Designing a nanobody against the ribosomal silencing factor RsfS

The target is RsfS from Actinomycetota, a protein that keeps bacterial ribosomal subunits from joining. Its site spans strands, helices and loops, where aromatic and leucine side chains mix with charged ones. All structures and binding outcomes here are computed predictions, and none has been measured.

Target sequence: MTYRGDPSDTRELALAAAAIAYEKKAEDVVLLDMRGLVDYTDFLVICTGRTPRQTKAISEEIRHRLKKDMGVTPRRVEGEKEGDWILIDALDIVVHVFTPEARDFYRLDRLWREAPLEQFAPSPA

Starting nanobody: QVQLQESGGGLVQPGGSLRLSCAASGSITIFTLVGWYRQPPGKQREWVATILNDRIIDYADSVKGRFAISRDNAKNTVYLQMNDLKPEDTAVYYCNAANPTTHSWGQGTQVTVSS

Folding the sequences together gives this model.
Amino acid sequence: MTYRGDPSDTRELALAAAAIAYEKKAEDVVLLDMRGLVDYTDFLVICTGRTPRQTKAISEEIRHRLKKDMGVTPRRVEGEKEGDWILIDALDIVVHVFTPEARDFYRLDRLWREAPLEQFAPSPA
Amino acid sequence: QVQLQESGGGLVQPGGSLRLSCAASGSITIFTLVGWYRQPPGKQREWVATILNDRIIDYADSVKGRFAISRDNAKNTVYLQMNDLKPEDTAVYYCNAANPTTHSWGQGTQVTVSS
């Protein structure tokens, strides 16, 4: 199911990326509200793919559909070669796609304990 | 690939201070996690502190309030200021740097806290 938000609303952009990740079977999809905490982005989206192949598929789908559906082209993408940690920098949001082992080791979503955290749940039909 | 060089370890009395440095050769970005870990004698390596850019910092409970991690982007170096050192802080301290394209460990530096 495709989530469509207003790309000028940075929370809606983060929700759109989260929805795409969820559709690609990403696990533990969360949003962190970084506004007022850092200057480089408004929201983080953090999610887990079980294998590097799945993290790559999630990343490719997010990048494709953000461009096609919302007119947003990420500024940079890193980590796709290895696939244990993929970063999609779309300026107003940053998406992190981890394997479970990498997510546990790097503790990224725990590092920002003061950021409001929201578990992604898709909208009711 | 990022290469890391730790320095600043040594022998210090309880209550003393040391400043560890982790100099990186290669790119450290705002998305690079730099962490300090330590391995006490006969024990497994344990996490001490992490910094992401210059604002996002976390510490293990056992060192909170005594240790301070910081980053000098111009020197591509991360520091661990260790104050009020205790015998249980004795360990080999390792620097770790990770981002989506690299993951590196330093060689370690020995810290010994003894009378």

Numbering runs sequentially along each chain and follows no antibody scheme. In the starting model, the binder's CDR1 touches target Tyr40, Trp85, Leu87, Val94 and Tyr106, while CDR2 meets target Val38, Leu111, Trp112 and Arg113. CDR3 covers target Glu78, Trp85, Leu87, Phe105 and Tyr106, and framework aromatics lean on target Phe105 and Arg107. Each variant is made from the current lead, initially this design, and an edit is kept only if it improves the prediction.

1. Against the current lead, Pro100→Glu in CDR3 is predicted to make a far poorer binder. The proline packs against target Glu78, Trp85 and Leu87, whereas the variant has no reliable pose. A carboxylate is probably unwelcome beside an acid and two hydrophobic side chains, and the loop also loses proline's rigidity.

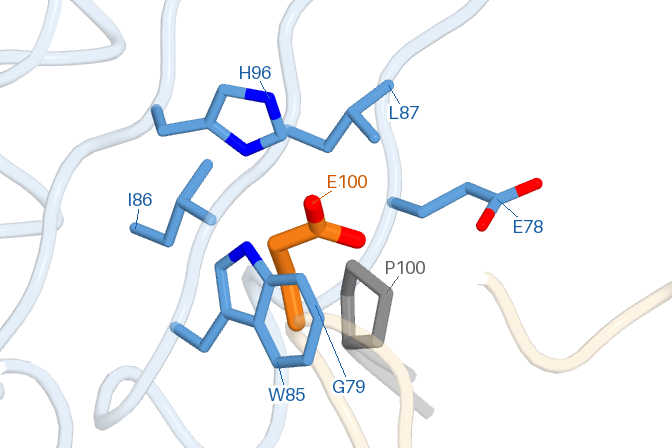
Pro100→Glu laid onto the earlier pose, with the old side chain gray, the new one orange, and target residues including Glu78, Trp85 and Leu87 blue. Each close-up shows one of several predicted models, with close polar atoms joined by dashes; only those that persist from model to model count as bonds in the text.

2. The predicted outcome for Asp58→Glu in CDR2, compared with the current lead, is a loss. The aspartate forms a salt bridge with target Arg113, and with glutamate the binder's placement becomes uncertain. Since the charge is preserved, side-chain length seems to matter here.

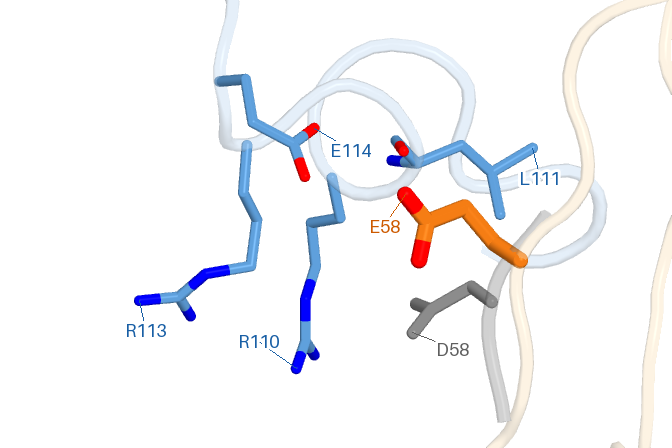
Asp58→Glu beside target Arg110, Leu111, Arg113 and Glu114.

3. The Thr50→Gln variant is set against the current lead, and its modelled binding is inferior. This CDR2 threonine rests on target Leu111. The variant yields no dependable complex, but a longer polar side chain is plausibly a poor partner for leucine.

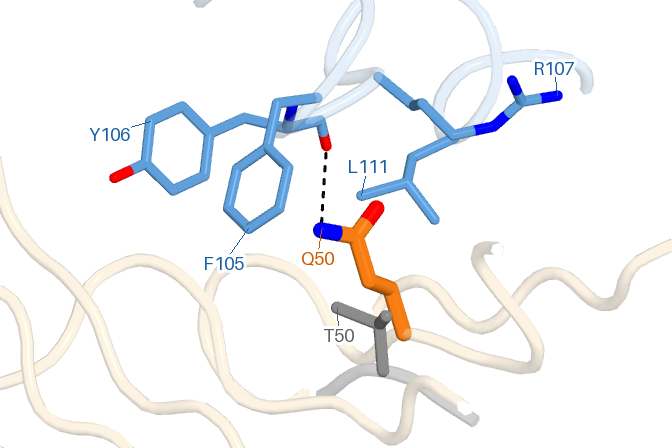
Thr50→Gln with target Phe105, Tyr106, Arg107 and Leu111.

4. Pro100→Phe is predicted to leave the binder much weaker than the current lead. Proline's fit against target Glu78, Trp85 and Leu87 gives way to an unsettled pose. Hydrophobicity alone appears insufficient, perhaps because phenylalanine is too large or cannot hold CDR3 in shape.

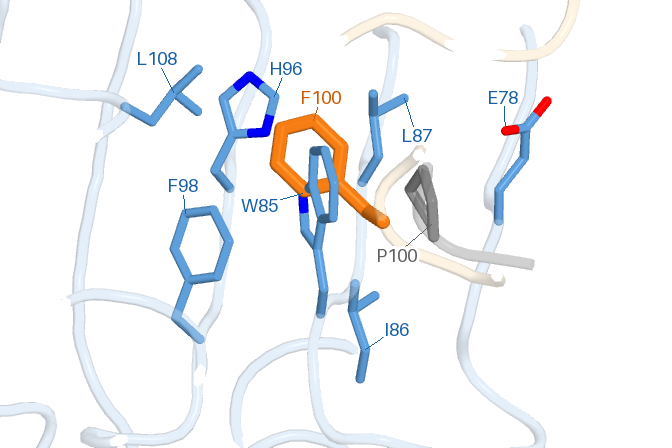
Pro100→Phe laid onto the earlier pose, among target residues including Glu78, Trp85, Leu87 and His96.

5. For Ile56→Lys in CDR2, the computed outcome relative to the current lead is a gain. Isoleucine contacts target Val38, Leu111 and Trp112. Lysine gives up Val38, keeps the other two and adds a salt bridge to target Glu114. It likely suits this spot because its hydrocarbon stem can pack while its charged tip reaches the acid. Elsewhere, binder Asn96 now meets target Phe105, and binder Lys64 approaches the like-charged target Arg110. The edit is carried forward.

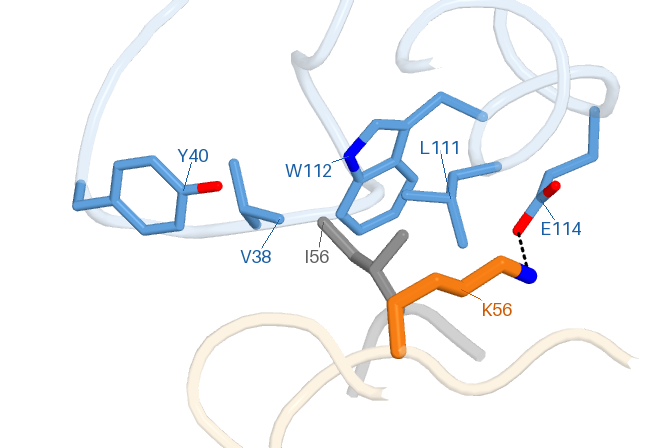
Ile56→Lys with target Val38, Tyr40, Leu111, Trp112 and Glu114.

6. Set against the current lead, Thr50→Asn shows far inferior predicted binding. Threonine packs against target Leu111, while the asparagine variant cannot be placed with confidence. Both amides fare poorly despite their different lengths, which suggests that threonine's branched shape and methyl group are what fit.

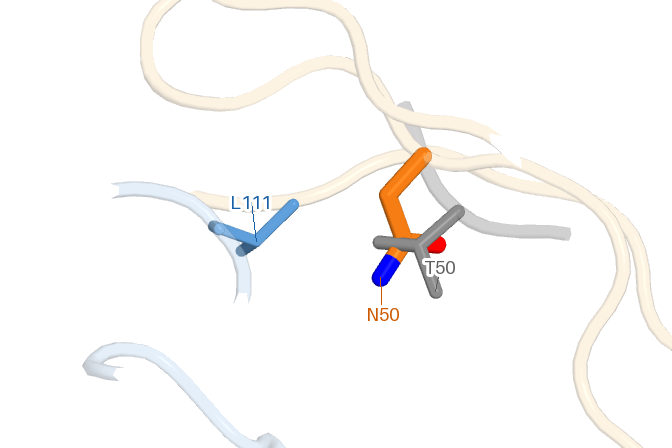
Thr50→Asn next to target Leu111.

7. Against the current lead, Pro100→Gly is expected to give a far poorer binder. Glycine has no side chain to offer target Glu78, Trp85 and Leu87, and no convincing pose emerges. Lost packing and a floppier CDR3 could both contribute.

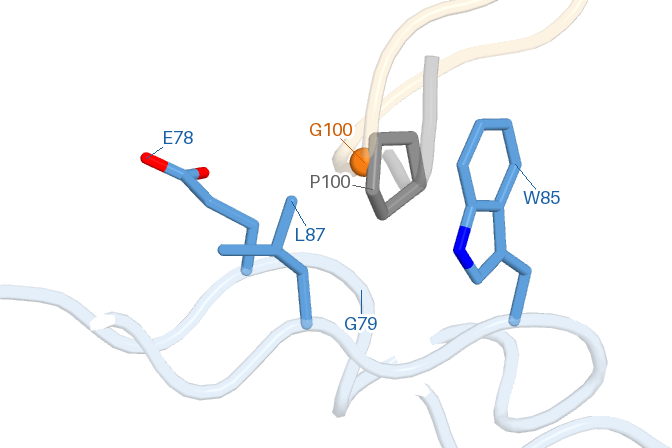
Pro100→Gly with target Glu78, Gly79, Trp85 and Leu87.

8. The modelled outcome for Asp58→Glu, now compared with the lead carrying Lys56, is a loss. In this lead the aspartate bridges to both Arg110 and Arg113 of the target and touches its Leu111. Glutamate retains Arg113 and Leu111 but drops Arg110. Binder Trp47 and Lys64 also part from target Arg110, and binder Lys56 from target Leu111. The extra methylene apparently disturbs a closely spaced network.

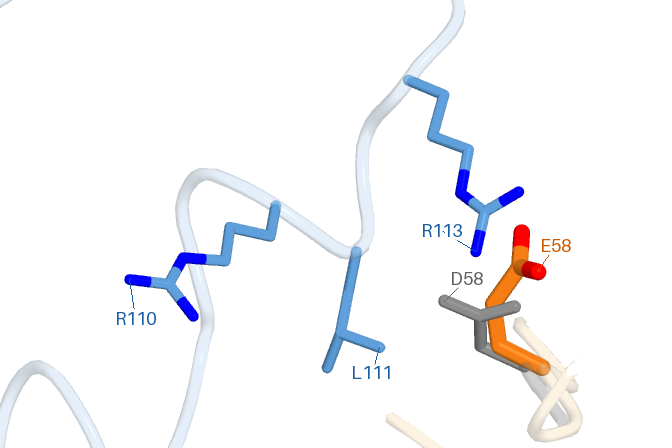
Asp58→Glu with target Arg110, Leu111 and Arg113.

9. The Asn99→Thr variant in CDR3 is compared with the current lead, and its predicted binding is inferior. Either side chain only grazes target Trp85, so the contacts do not explain the drop.

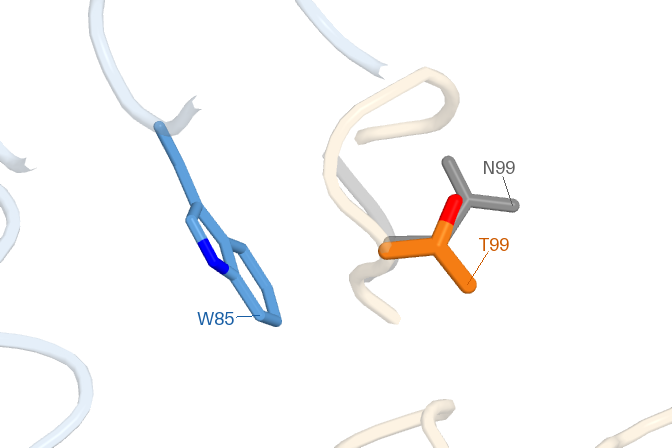
Asn99→Thr near target Trp85.

10. Pro100→Phe, made this time in the lead carrying Lys56, is predicted to leave a much poorer binder. Once more, no trustworthy pose replaces proline's packing against target Glu78, Trp85 and Leu87. The added salt bridge in CDR2 does not seem to compensate.

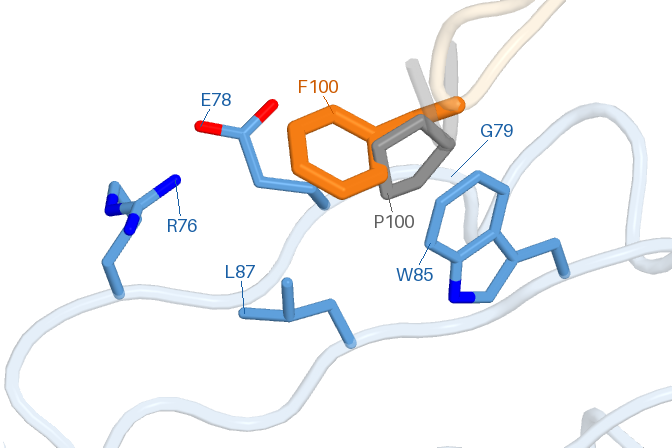
Pro100→Phe with target Arg76, Glu78, Gly79, Trp85 and Leu87.

11. With the current lead as the reference, the predicted outcome for Thr32→Tyr in CDR1 is a gain. Threonine packs only against target Trp85, whereas tyrosine also reaches target His96 and Leu108. The ring probably covers aromatic and aliphatic surface that the shorter residue leaves bare. Binder Leu33 loses its contact with target Trp85, while binder Asp54 gains a hydrogen bond to target Tyr40. Tyr32 joins Lys56 in the lead.

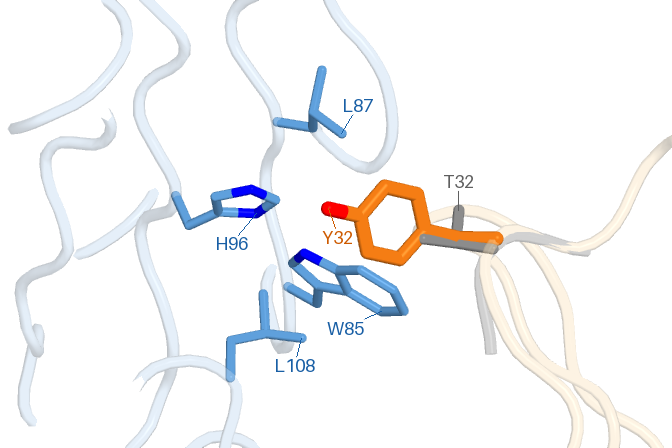
Thr32→Tyr with target Trp85, Leu87, His96 and Leu108.

12. The Asn99→Ser variant is set against the current lead, and its computed binding is about the same. Serine, like asparagine, merely brushes target Trp85 and seems to offer nothing new. The lead keeps Asn99.

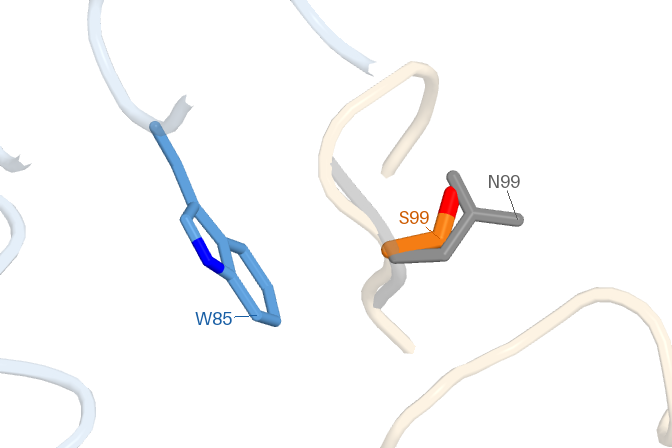
Asn99→Ser near target Trp85.

13. Against the current lead, His103→Lys in CDR3 is predicted to make a better binder. Although the histidine hydrogen-bonds to target Tyr106 in the starting model, it makes only glancing contact with it in this lead. Lysine instead forms a salt bridge with target Asp84. Its reach and dependable positive charge likely put an underused position to work. The edit is kept alongside Tyr32 and Lys56.

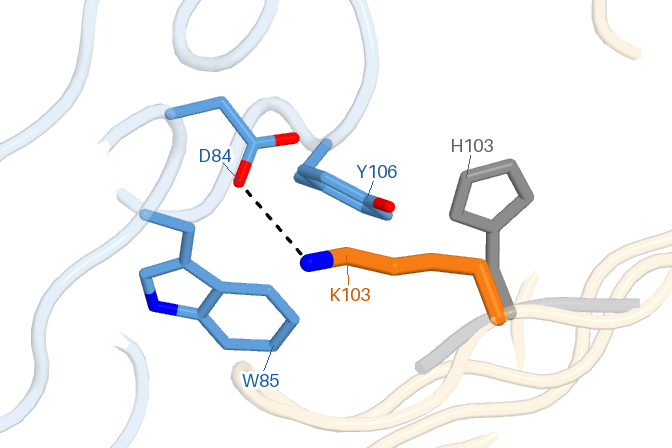
His103→Lys with target Asp84, Trp85 and Tyr106.

14. The computed outcome for Ala98→Ile in CDR3, relative to the current lead, is a large loss. Alanine's methyl sits against target Tyr106, and with isoleucine the binder finds no clear placement. There is probably too little room for a bulky, branched side chain.

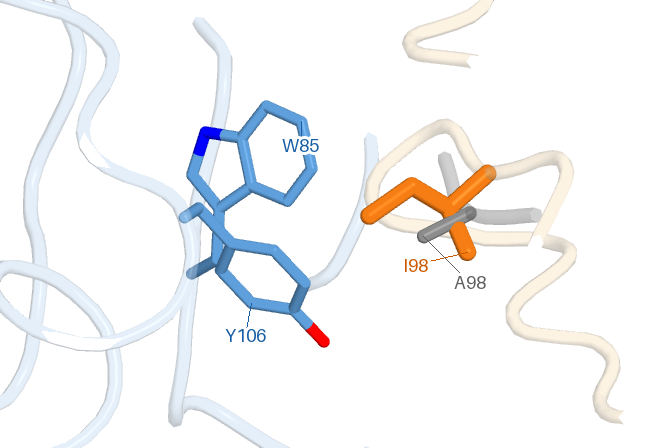
Ala98→Ile with target Trp85 and Tyr106.

15. Set against the current lead, Pro100→Val has far inferior modelled binding. Valine keeps the contacts with target Glu78, Trp85 and Leu87 and even adds Gly79, so lost contacts cannot account for the result. Proline's constraint on the backbone is a likelier explanation, and it fits the earlier replacements too.

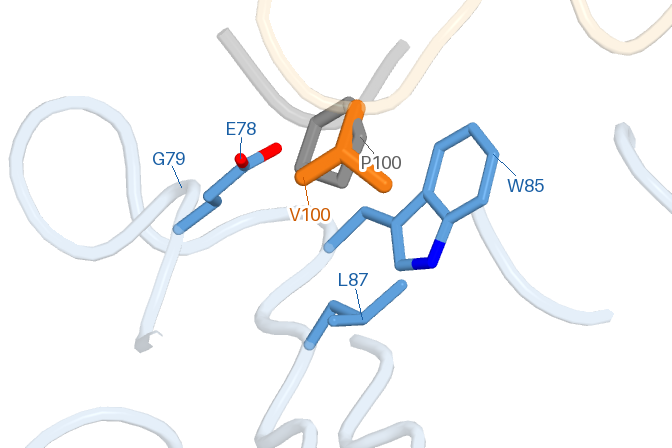
Pro100→Val with target Glu78, Gly79, Trp85 and Leu87.

16. Leu52→Tyr in CDR2 is predicted to leave the binder far weaker than the current lead. Leucine nestles against target Leu111 and Trp112, and tyrosine keeps Leu111 but trades Trp112 for Leu108. Binder Asp58 also loses its salt bridges to target Arg110 and Arg113, and binder Trp47 comes off Arg110. The larger ring may push this part of the binder out of position.

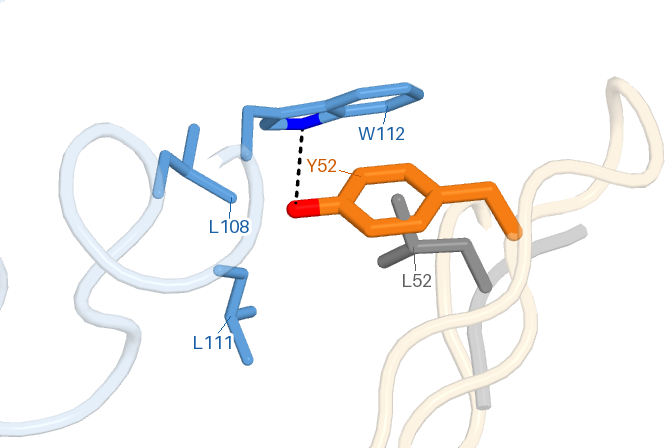
Leu52→Tyr with target Leu108, Leu111 and Trp112.

17. For Pro100→Ile, the predicted outcome against the current lead is a heavy loss. Proline's seat on target Glu78, Trp85 and Leu87 is replaced by a pose too uncertain to interpret. As with valine, an aliphatic side chain seems unable to stand in for the ring.

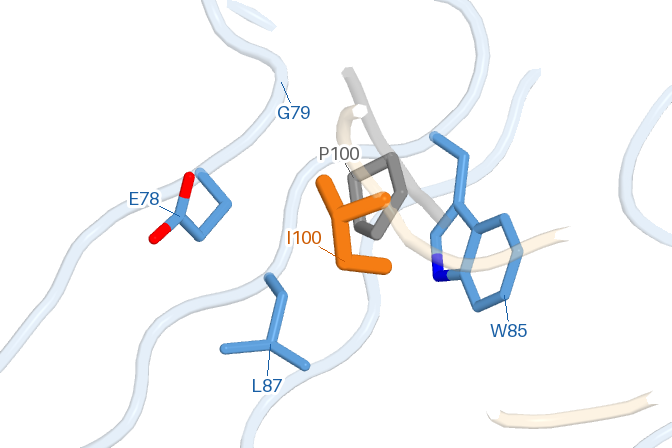
Pro100→Ile with target Glu78, Gly79, Trp85 and Leu87.

18. The Leu52→Pro variant is set against the current lead, and its predicted binding is far inferior. Where leucine packs against target Leu111 and Trp112, proline only skims Leu111. Binder Leu33 picks up target Trp85 and Leu108, while binder Asn96 leaves target Phe105. Proline is probably too short to fill the space and may also distort CDR2.

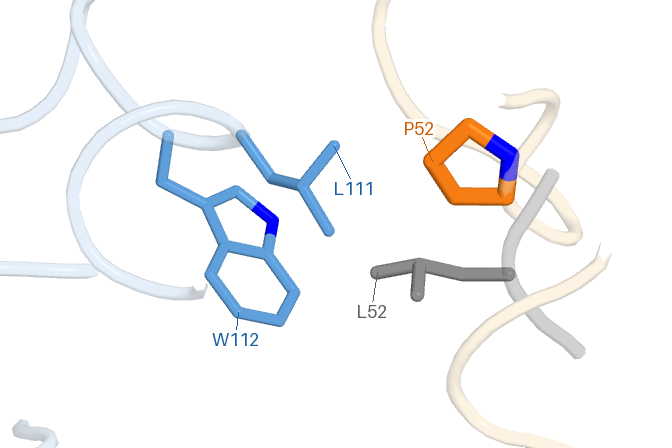
Leu52→Pro with target Leu111 and Trp112.

The best design overall is Thr32→Tyr + Ile56→Lys + His103→Lys. It is predicted to bind far better than the starting nanobody, and its interface is modelled with confidence.

Final sequence: QVQLQESGGGLVQPGGSLRLSCAASGSITIFYLVGWYRQPPGKQREWVATILNDRKIDYADSVKGRFAISRDNAKNTVYLQMNDLKPEDTAVYYCNAANPTTKSWGQGTQVTVSS

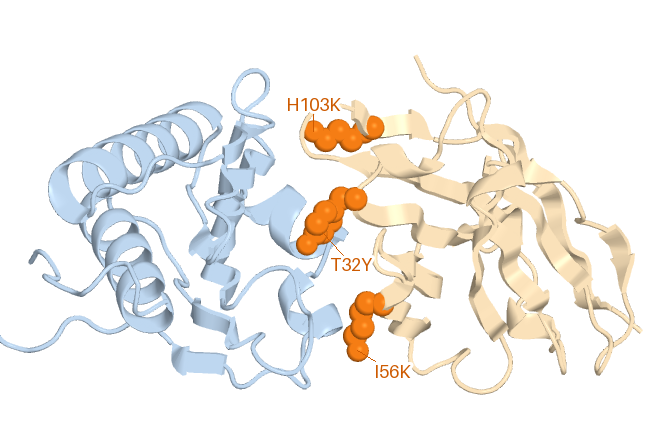
The whole final complex, with the target pale blue, the binder pale orange, and the side chains of Thr32→Tyr + Ile56→Lys + His103→Lys as orange spheres.

For this target, the predictions favor closely fitted hydrophobic packing supported by salt bridges. The patch around target Trp85 and Leu87 is best served by proline at binder position 100 and tyrosine at 32, whose ring extends to target His96 and Leu108. Target Leu111 suits the binder's compact Thr50 and its Leu52, which also covers target Trp112. Target Tyr106 takes the binder's small Ala98. Binder Tyr37 and Trp105 pack against target Phe105, though no variant tests them.

Among charged residues, the predictions favor lysines at binder positions 56 and 103, facing target Glu114 and Asp84 respectively, and a short aspartate at 58 to engage target Arg110 and Arg113. On the binder, they argue against replacing Pro100, lengthening Asp58, adding bulk at 98, putting an amide at 50, or using tyrosine or proline at 52. At position 99, they tolerate serine without benefit and disfavor threonine.